Editing a nanobody against TonB

The target was the energy transducer TonB from Pseudomonadota.

Target sequence: MERLQRFRRYPTTAKAHRQEGVVFVRALVNHQGRVLAARVHLGSGYLALDDEALGTFSRAQPLPRPPHSLPDPVELEVPVEFFLQ

Starting nanobody, numbered sequentially rather than by an antibody scheme: QLQLVESGGGLVQAGGSLRLSCTASGFTFFMGWFRQGPGKEREFVASITWSDGSTNYADSVKGRFTISRDNAKNTLYLQMNSLKSEDTAVYYCAALRTYYANAPEYLRNADYWGKGTRVTVSS

Predicted complex (target, then binder):
């Protein structure tokens, strides 16, 4: 989860308009950390941030491997945060 | 990191009601309640997601307990109605930053726990 922020790119248009928020992404992840499917579960209110959140997930593969005791694949929900200084 | 503070416990007669609160010091995603009765292991009570309010309940409390949340206050609630003596326990708030939709019981392995609030149900 925390590692996803390393792959986040703040969209230029969203930054220019000072758009901020949290995008909750639901992803289906196998035990190798591959993202089999991902969708915006609860958006930020800004399409640019929502689209970037999905892009962040795609670039971050492979994700950290889920705990072995969980189903394969596991469905997880993760926040992708967009806040300006 | 995330701090969880429970409140609202107390002494109540069987058949009565009590409302527990858990205030989080930060942003939370998947939260729930566990309880530990005298001489028993800690057991799941109820859980709720931050994003859409999806809930789960233990069979022993379904229809009597309601979990809810106030996202603006970072506060989790447990409304306990029709209380029974077997509901006597220390109630704990738990939180996990990642929600596992097809394994909600994973909350048992939460990274964050409150110190608990005691509920005693007298006959």
């Amino acid at each position: 989860m925390e590692r996803l922020q390393r792959f986040r790119r703040y969209p230029t248009t969203a930054k220019a308009h000072r758009q901020e928020g949290v995008v909750f992404v639901r992803a289906l992840v196998n035990h190798q950390g591959r993202v089999l499917a991902a969708r915006v579960h609860l958006g930020s209110g800004y399409l640019a941030l929502d689209d970037e959140a999905l892009g962040t997930f795609s670039r971050a593969q492979p994700l950290p491997r889920p705990p072995h005791s969980l189903p394969d694949p596991v469905e997880l929900e993760v926040p992708v945060e967009f806040f300006l200084q | 990191q995330l701090q969880l503070v429970e409140s609202g416990g107390g002494l109540v007669q069987a058949g009565g009601s009590l409302r527990l609160s858990c205030t989080a010091s930060g942003f939370t995603f998947f939260m729930g309640w566990f309880r530990q009765g005298p001489g028993k292991e800690r057991e799941f009570v109820a859980s709720i997601t931050w994003s859409d309010g999806s809930t789960n309940y233990a069979d022993s409390v379904k229809g009597r307990f309601t979990i809810s949340r106030d996202n603006a206050k970072n506060t989790l609630y447990l409304q306990m109605n029709s209380l029974k003596s077997e509901d006597t326990a220390v109630y704990y708030c738990a939180a996990l930053r990642t929600y596992y939709a097809n394994a909600p019981e994973y909350l048992r392995n939460a990274d964050y726990w409150g110190k608990g609030t005691r509920v005693t149900v007298s006959s």

Nothing was measured: every structure and every effect on binding was a computed prediction.

Trial 1 made F29Y/N102D/A103G in the starting nanobody, and predicted affinity fell sharply. Before the edits, binder Phe29 lay against target Phe24 and Pro79, and binder Ala103 against target Pro71. Binder Asn102 touched target Pro71, Val74 and Glu75 and hydrogen bonded to the backbone of Pro73 and Glu75. The variant had no reliable pose. Aspartate lacks asparagine's side-chain donor and would bring negative charge beside target Glu75, a plausible cause that this trial did not isolate.

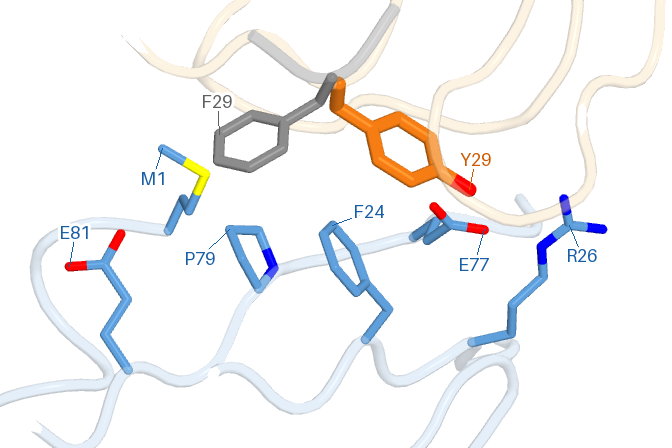
F29Y overlaid on the parent pose near target Phe24, Pro79 and Glu81, with the old side chain gray, the new one orange and target residues blue. The close-ups each come from a single predicted structure, whose polar contacts are dashed; some don't hold up in repeat predictions, and the text doesn't count them.

With F29E/S51K/A103G/Y106K in trial 2, the complex was expected to form far less readily. Binder Ser51 had fitted against target Phe24 and Leu42 while hydrogen bonding to His41 and Glu77, and binder Tyr106 had covered target Pro67 and Leu70. No dependable placement emerged. Three charged side chains had arrived at positions touching nonpolar surface, where shedding their water would probably be costly.

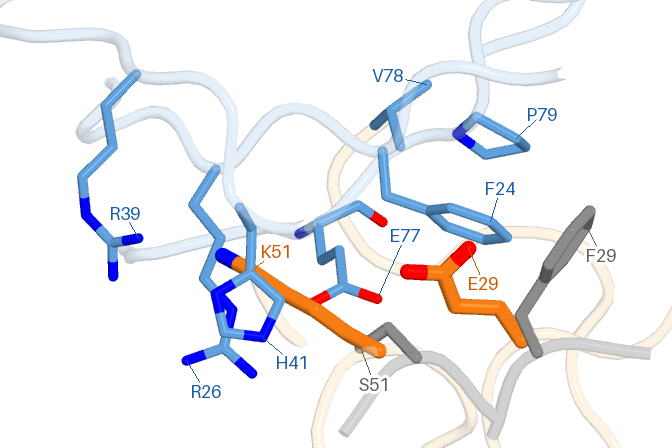
F29E/S51K overlaid on the parent pose, with target Phe24, His41, Glu77 and Pro79.

In trial 3, Y99R weakened predicted binding. Binder Tyr99 had rested on target Glu77, a strand residue, and the two shared a backbone hydrogen bond. Arginine might have seemed a good partner for glutamate, yet the pose became uncertain. An aromatic ring may have supported the backbone pairing better than a flexible, charged chain.

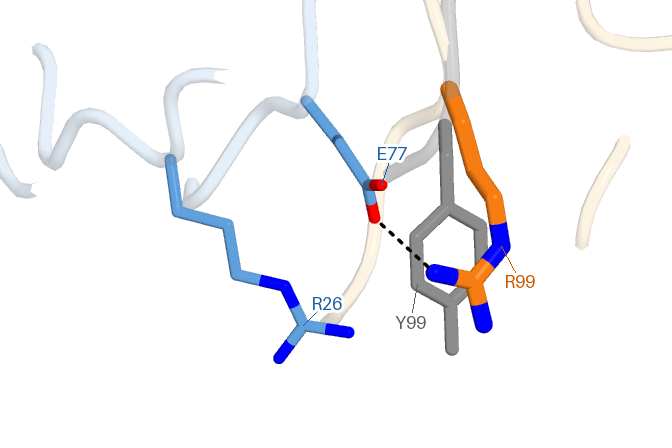
Y99R beside target Arg26 and Glu77.

Trial 4 introduced Y100R, and computed affinity dropped steeply. Binder Tyr100 had sat on a hydrophobic patch formed by target Leu70, Val74 and Leu76. The arginine variant could not be placed with confidence, probably because those side chains offered nothing to compensate a buried charge.

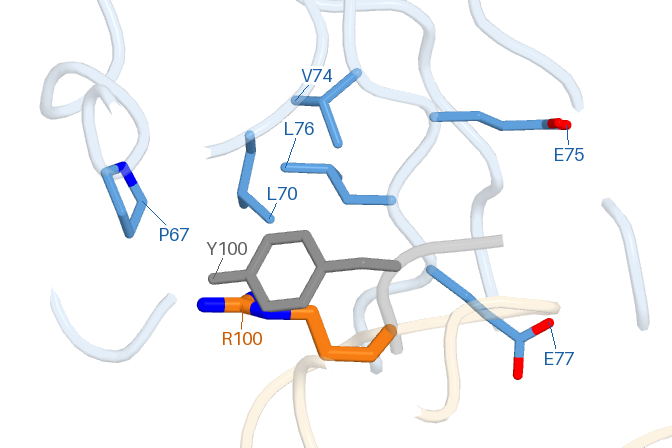
Y100R superimposed on the parent pose, with target Leu70, Val74 and Leu76.

When the binder took F29V/Y99E/N102D/A103W in trial 5, the modelled complex became much less favorable. Its geometry was unresolved. The edits shrank the binder side chain on target Phe24 and Pro79, enlarged the one on target Pro71, and set acids next to target Glu77 and Glu75. Lost packing, crowding and repulsion could each have contributed.

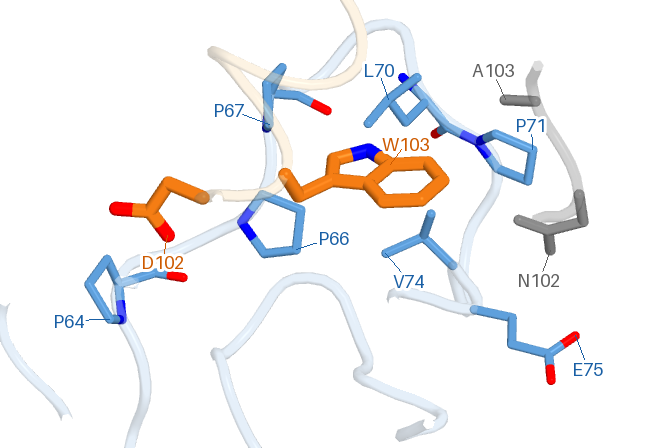
N102D/A103W laid onto the parent pose near target Pro71, Val74 and Glu75.

In trial 6, A101L improved predicted binding. Binder Ala101 had touched target Glu75 and formed a backbone hydrogen bond with it. Leucine kept both interactions and also reached target Arg26. Arginine and glutamate have hydrocarbon stems beneath their charged tips, and leucine probably gained by covering that surface. This variant replaced the starting design as the parent sequence.

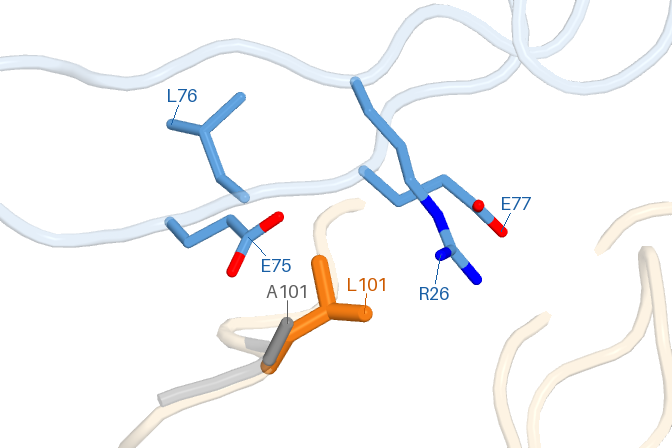
A101L among target Arg26, Glu75, Leu76 and Glu77.

Trial 7 applied F29Y/L96G/T98I/Y99F, and predicted affinity rose. Binder Phe29 had no stable target contact in the current parent, whereas Tyr29 lay across target Val22, Phe24 and Pro79 and hydrogen bonded to Glu81, a natural use for its added hydroxyl. Binder Ile98 retained threonine's contacts with target Met1 and Val78, both suited to a nonpolar partner, but lost Leu76. Binder Phe99 preserved the backbone bond to target Glu77, and position 96 made no lasting contact before or after. Elsewhere, binder Trp50 gained target Leu42, and binder Phe30 left target Phe24. Tyr29 offered the most visible explanation, though its share was not separable. All four edits were carried forward.

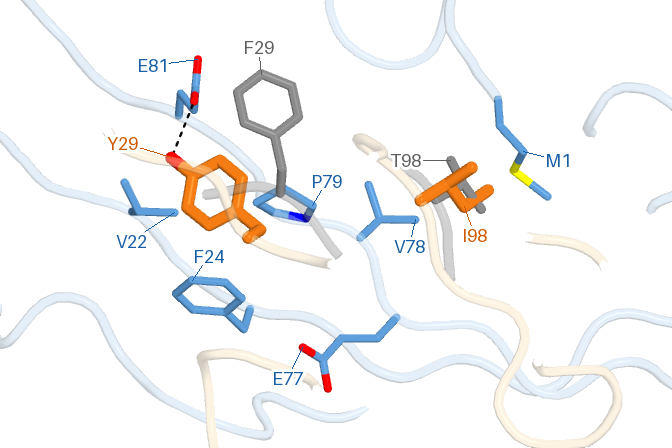
T98I/F29Y with target Met1, Val22, Phe24, Val78, Pro79 and Glu81.

After W50M/S51W/D52A/N102D in trial 8, the complex was predicted to form far less readily. Binder Trp50 had leaned on target Phe24 and Leu42, while binder Asp52 had made a salt bridge to target Arg26 and a hydrogen bond to His41. The variant lacked a trustworthy pose. Alanine could supply neither polar interaction, and tryptophan may have been too large for the site of binder Ser51.

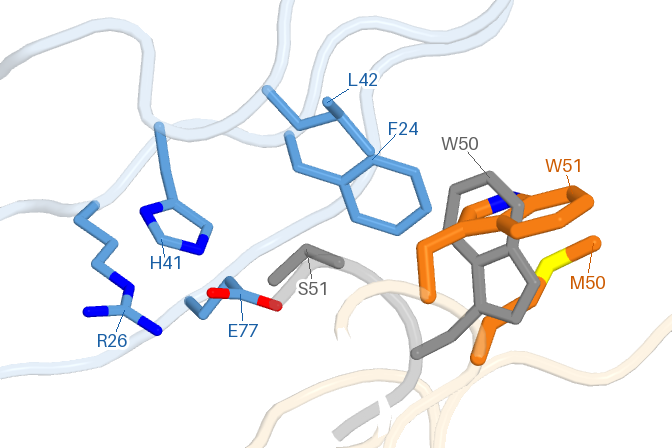
S51W/W50M near target Phe24, Arg26, His41 and Leu42.

In trial 9, T49L/Y100M/R108G strengthened modelled binding. Binder Met100 covered target Leu70, Val74 and Leu76 as tyrosine had, so the patch evidently accepted a flexible nonpolar chain. Binder Leu49 only grazed target Arg26 and Glu77, where threonine had made no steady contact, and position 108 had none in either form. Binder Arg97 newly met target Pro79 and hydrogen bonded to its backbone. Meanwhile binder Phe30 lost target Glu77 and Pro79, and binder Trp50 lost target Leu42. These shifts did not identify the responsible edit, and all three entered the parent sequence.

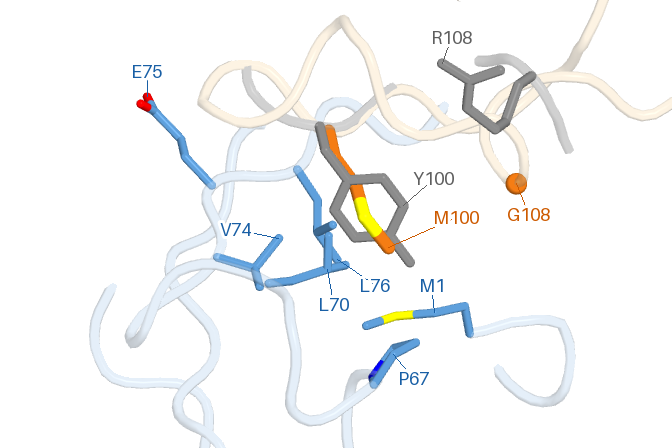
Y100M/R108G with target Leu70, Val74 and Leu76.

Trial 10 made S51R/F99Y/L101R/N102R, and expected affinity fell heavily. In the parent, binder Leu101 touched target Arg26, Glu75, Leu76 and Glu77, while binder Ser51 and Asn102 made hydrogen bonds with short side chains. No convincing pose remained. Despite the nearby target glutamates, three arginines may have been too bulky, and the one at binder position 101 risked repulsion from target Arg26.

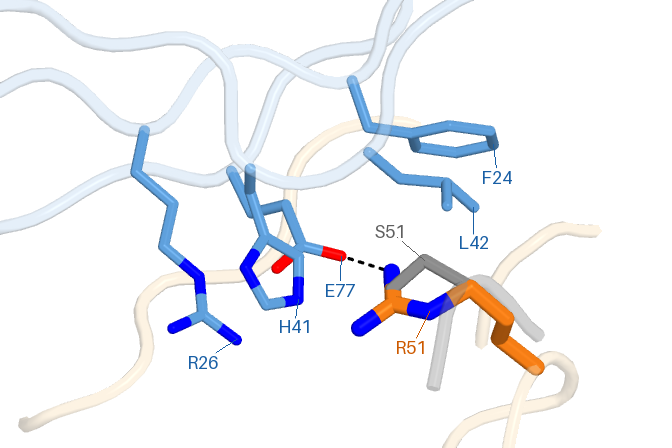
S51R near target Phe24, Arg26, His41 and Glu77.

With Y29R/I98M/L101A in trial 11, complex formation was computed to be much less favorable. The edits removed the binder tyrosine that spanned target Val22, Phe24, Pro79 and Glu81, changed the side chain against target Met1 and Val78, and undid A101L. New contacts could not be assigned reliably. Trial 6 suggested that losing the leucine accounted for part of the decline.

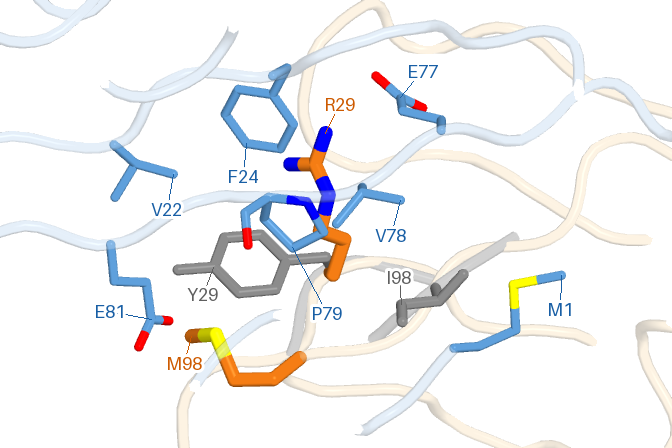
I98M/Y29R overlaid on the parent pose, with target Met1, Phe24, Val78 and Glu81.

In trial 12, L49N/W50Y/L101G/A103R greatly weakened predicted binding. Binder Asn49 gained a hydrogen bond to target Glu77, binder Tyr50 stayed on target Phe24, and binder Arg103 settled against target Pro71, which alanine had only brushed. Binder Gly101, however, kept just the backbone bond to target Glu75 and none of leucine's packing. Binder Arg97 also lost target Pro79, and binder Asn102 lost target Pro71. The new contacts apparently could not offset these losses, and glycine may have loosened the loop as well.

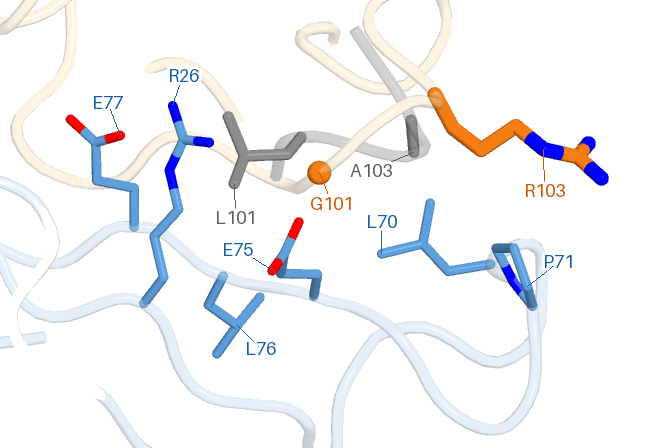
L101G/A103R with target Arg26, Pro71, Glu75 and Glu77.

Trial 13 introduced R97V/I98F/L101Y/N102K, and modelled affinity decreased sharply. There was no well-defined pose. Valine could not reproduce the side-chain hydrogen bonding available to binder Arg97 near target Pro79, and lysine was a poor mimic of binder Asn102 against the target backbone. The rings at binder positions 98 and 101 may also have crowded the target strand.

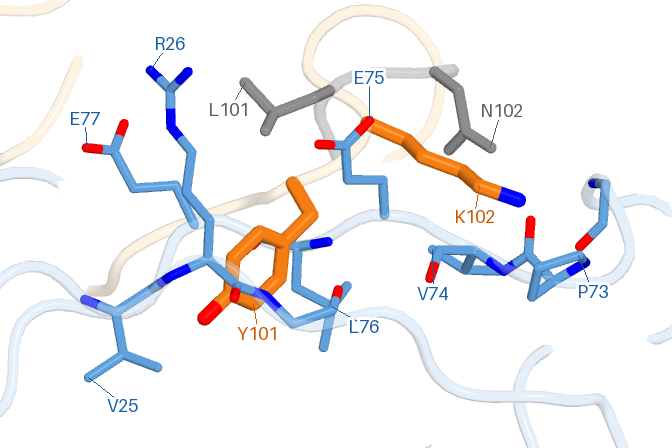
L101Y/N102K superimposed on the parent pose near target Arg26, Pro73, Val74 and Glu75.

When the binder took Y106F in trial 14, the complex was predicted to form about as readily as before. Both rings lay against target Pro67 and Leu70, suggesting that the hydroxyl added little on this nonpolar loop surface. The edit was not kept.

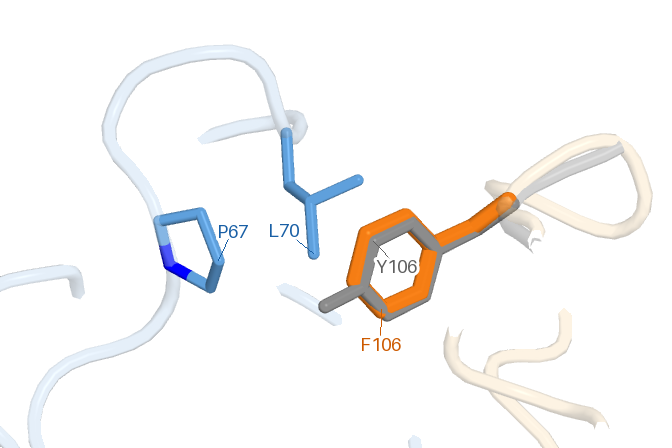
Y106F beside target Pro67 and Leu70.

In trial 15, R97K/M100Y/L101I severely weakened computed binding. The edits looked mild, and binder Tyr100 had served in earlier parents, but the variant could not be positioned reliably, so contacts did not explain the size of the loss. Lysine may have missed binder Arg97's bond to target Pro79, or isoleucine, which branches nearer the backbone than leucine, may have fitted poorly over target Glu75.

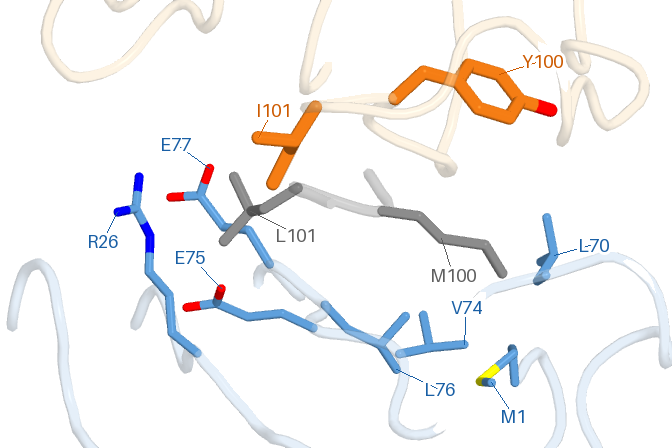
L101I/M100Y laid onto the parent pose, with target Arg26, Leu70, Glu75 and Leu76.

Trial 16 applied L49Y/S51F/D52Q/F99K, and predicted affinity was far lower. No credible arrangement was found. Phenylalanine lacked the hydroxyl of binder Ser51, which had bonded to target Glu77, and glutamine lacked the charge that paired binder Asp52 with target Arg26. Lysine at binder position 99 resembled the unfavorable arginine of trial 3. Any of these could have mattered.

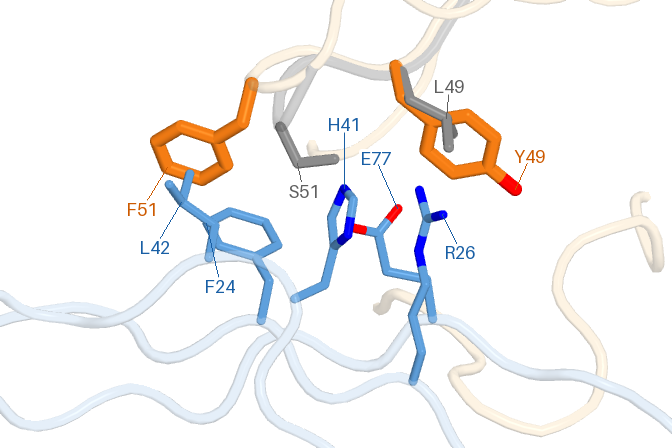
S51F/L49Y overlaid on the parent pose near target Phe24, Arg26 and Glu77.

After L49D/W50Y/S54T/F99L in trial 17, the complex was expected to form much less readily. Binder Leu49 had lightly touched target Arg26 and Glu77, and binder Ser54 had just reached target Arg26. With the new pose uncertain, the cause stayed open. Candidates included an acid near target Glu77, a smaller ring on target Phe24, and loss of the aromatic side chain at binder position 99.

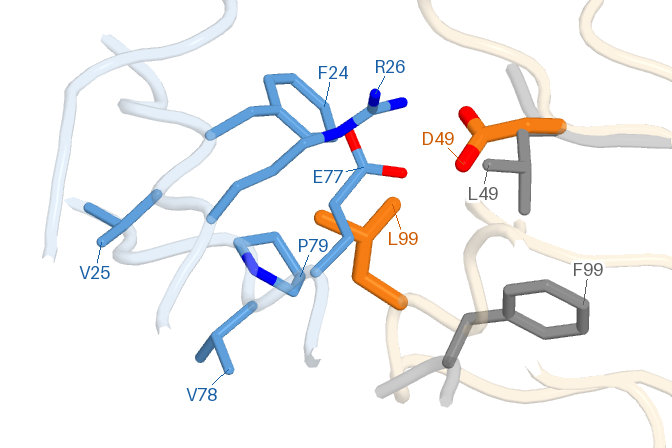
F99L/L49D superimposed on the parent pose, with target Phe24, Arg26 and Glu77.

In trial 18, F99Y/M100Y/L101S weakened predicted binding. The two binder tyrosines kept the contacts of the residues they replaced. Binder Ser101 retained the backbone pairing with target Glu75 and added hydrogen bonds to that residue, but gave up leucine's packing. As in trial 12, binder Arg97 lost target Pro79 and binder Asn102 lost target Pro71. Extra hydrogen bonds seemed a poor exchange for nonpolar coverage, although serine was not tested alone.

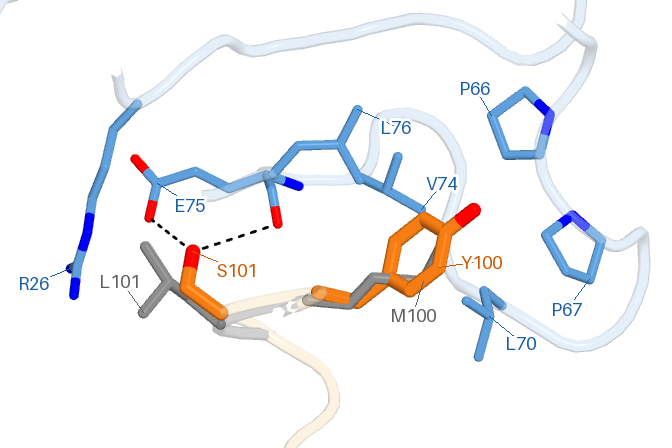
M100Y/L101S among target Arg26, Leu70, Val74, Glu75 and Leu76.

The best design was the parent sequence established in trial 9. It carried F29Y/T49L/L96G/T98I/Y99F/Y100M/A101L/R108G, had a confidently modelled interface, and was predicted to bind far better than the start.

Final sequence: QLQLVESGGGLVQAGGSLRLSCTASGFTYFMGWFRQGPGKEREFVASILWSDGSTNYADSVKGRFTISRDNAKNTLYLQMNSLKSEDTAVYYCAAGRIFMLNAPEYLGNADYWGKGTRVTVSS

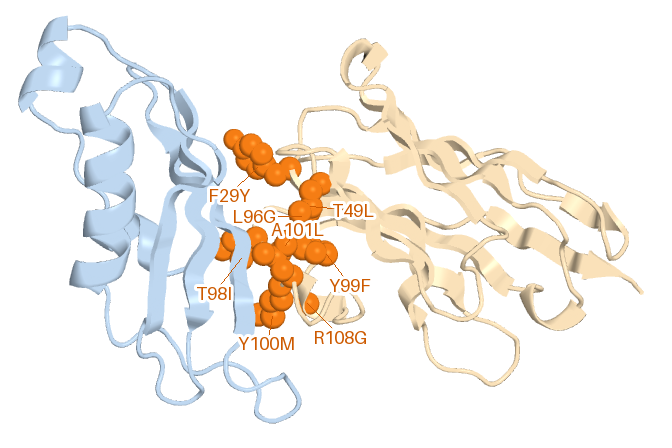
The whole final complex, with the target pale blue, the binder pale orange and side chains that differ from the start as orange spheres.

The predictions favored a binder loop that paired its backbone with the target strand, through binder positions 99 and 101 to target Glu77 and Glu75, and covered the adjacent surface with nonpolar side chains. On the binder, that meant leucine at 101, the only gain isolated by a single edit, an aromatic ring at 99, methionine or tyrosine at 100 over target Leu70, Val74 and Leu76, and isoleucine at 98 against target Met1 and Val78. Binder Arg97 and Asn102 flanked this stretch with hydrogen bonds to the target backbone, and either tyrosine or phenylalanine served at binder position 106. Around target Phe24, the favored design used binder Tyr29, Trp50 and a small Ser51, with binder Asp52 pairing with target Arg26.

The predictions disfavored arginine at binder positions 99 and 100, despite the target's nearby acids. Less directly, because the edits came in groups, they also argued against charge at binder position 29, bulk at 51, and replacing binder Asp52, Arg97, Leu101 or Asn102.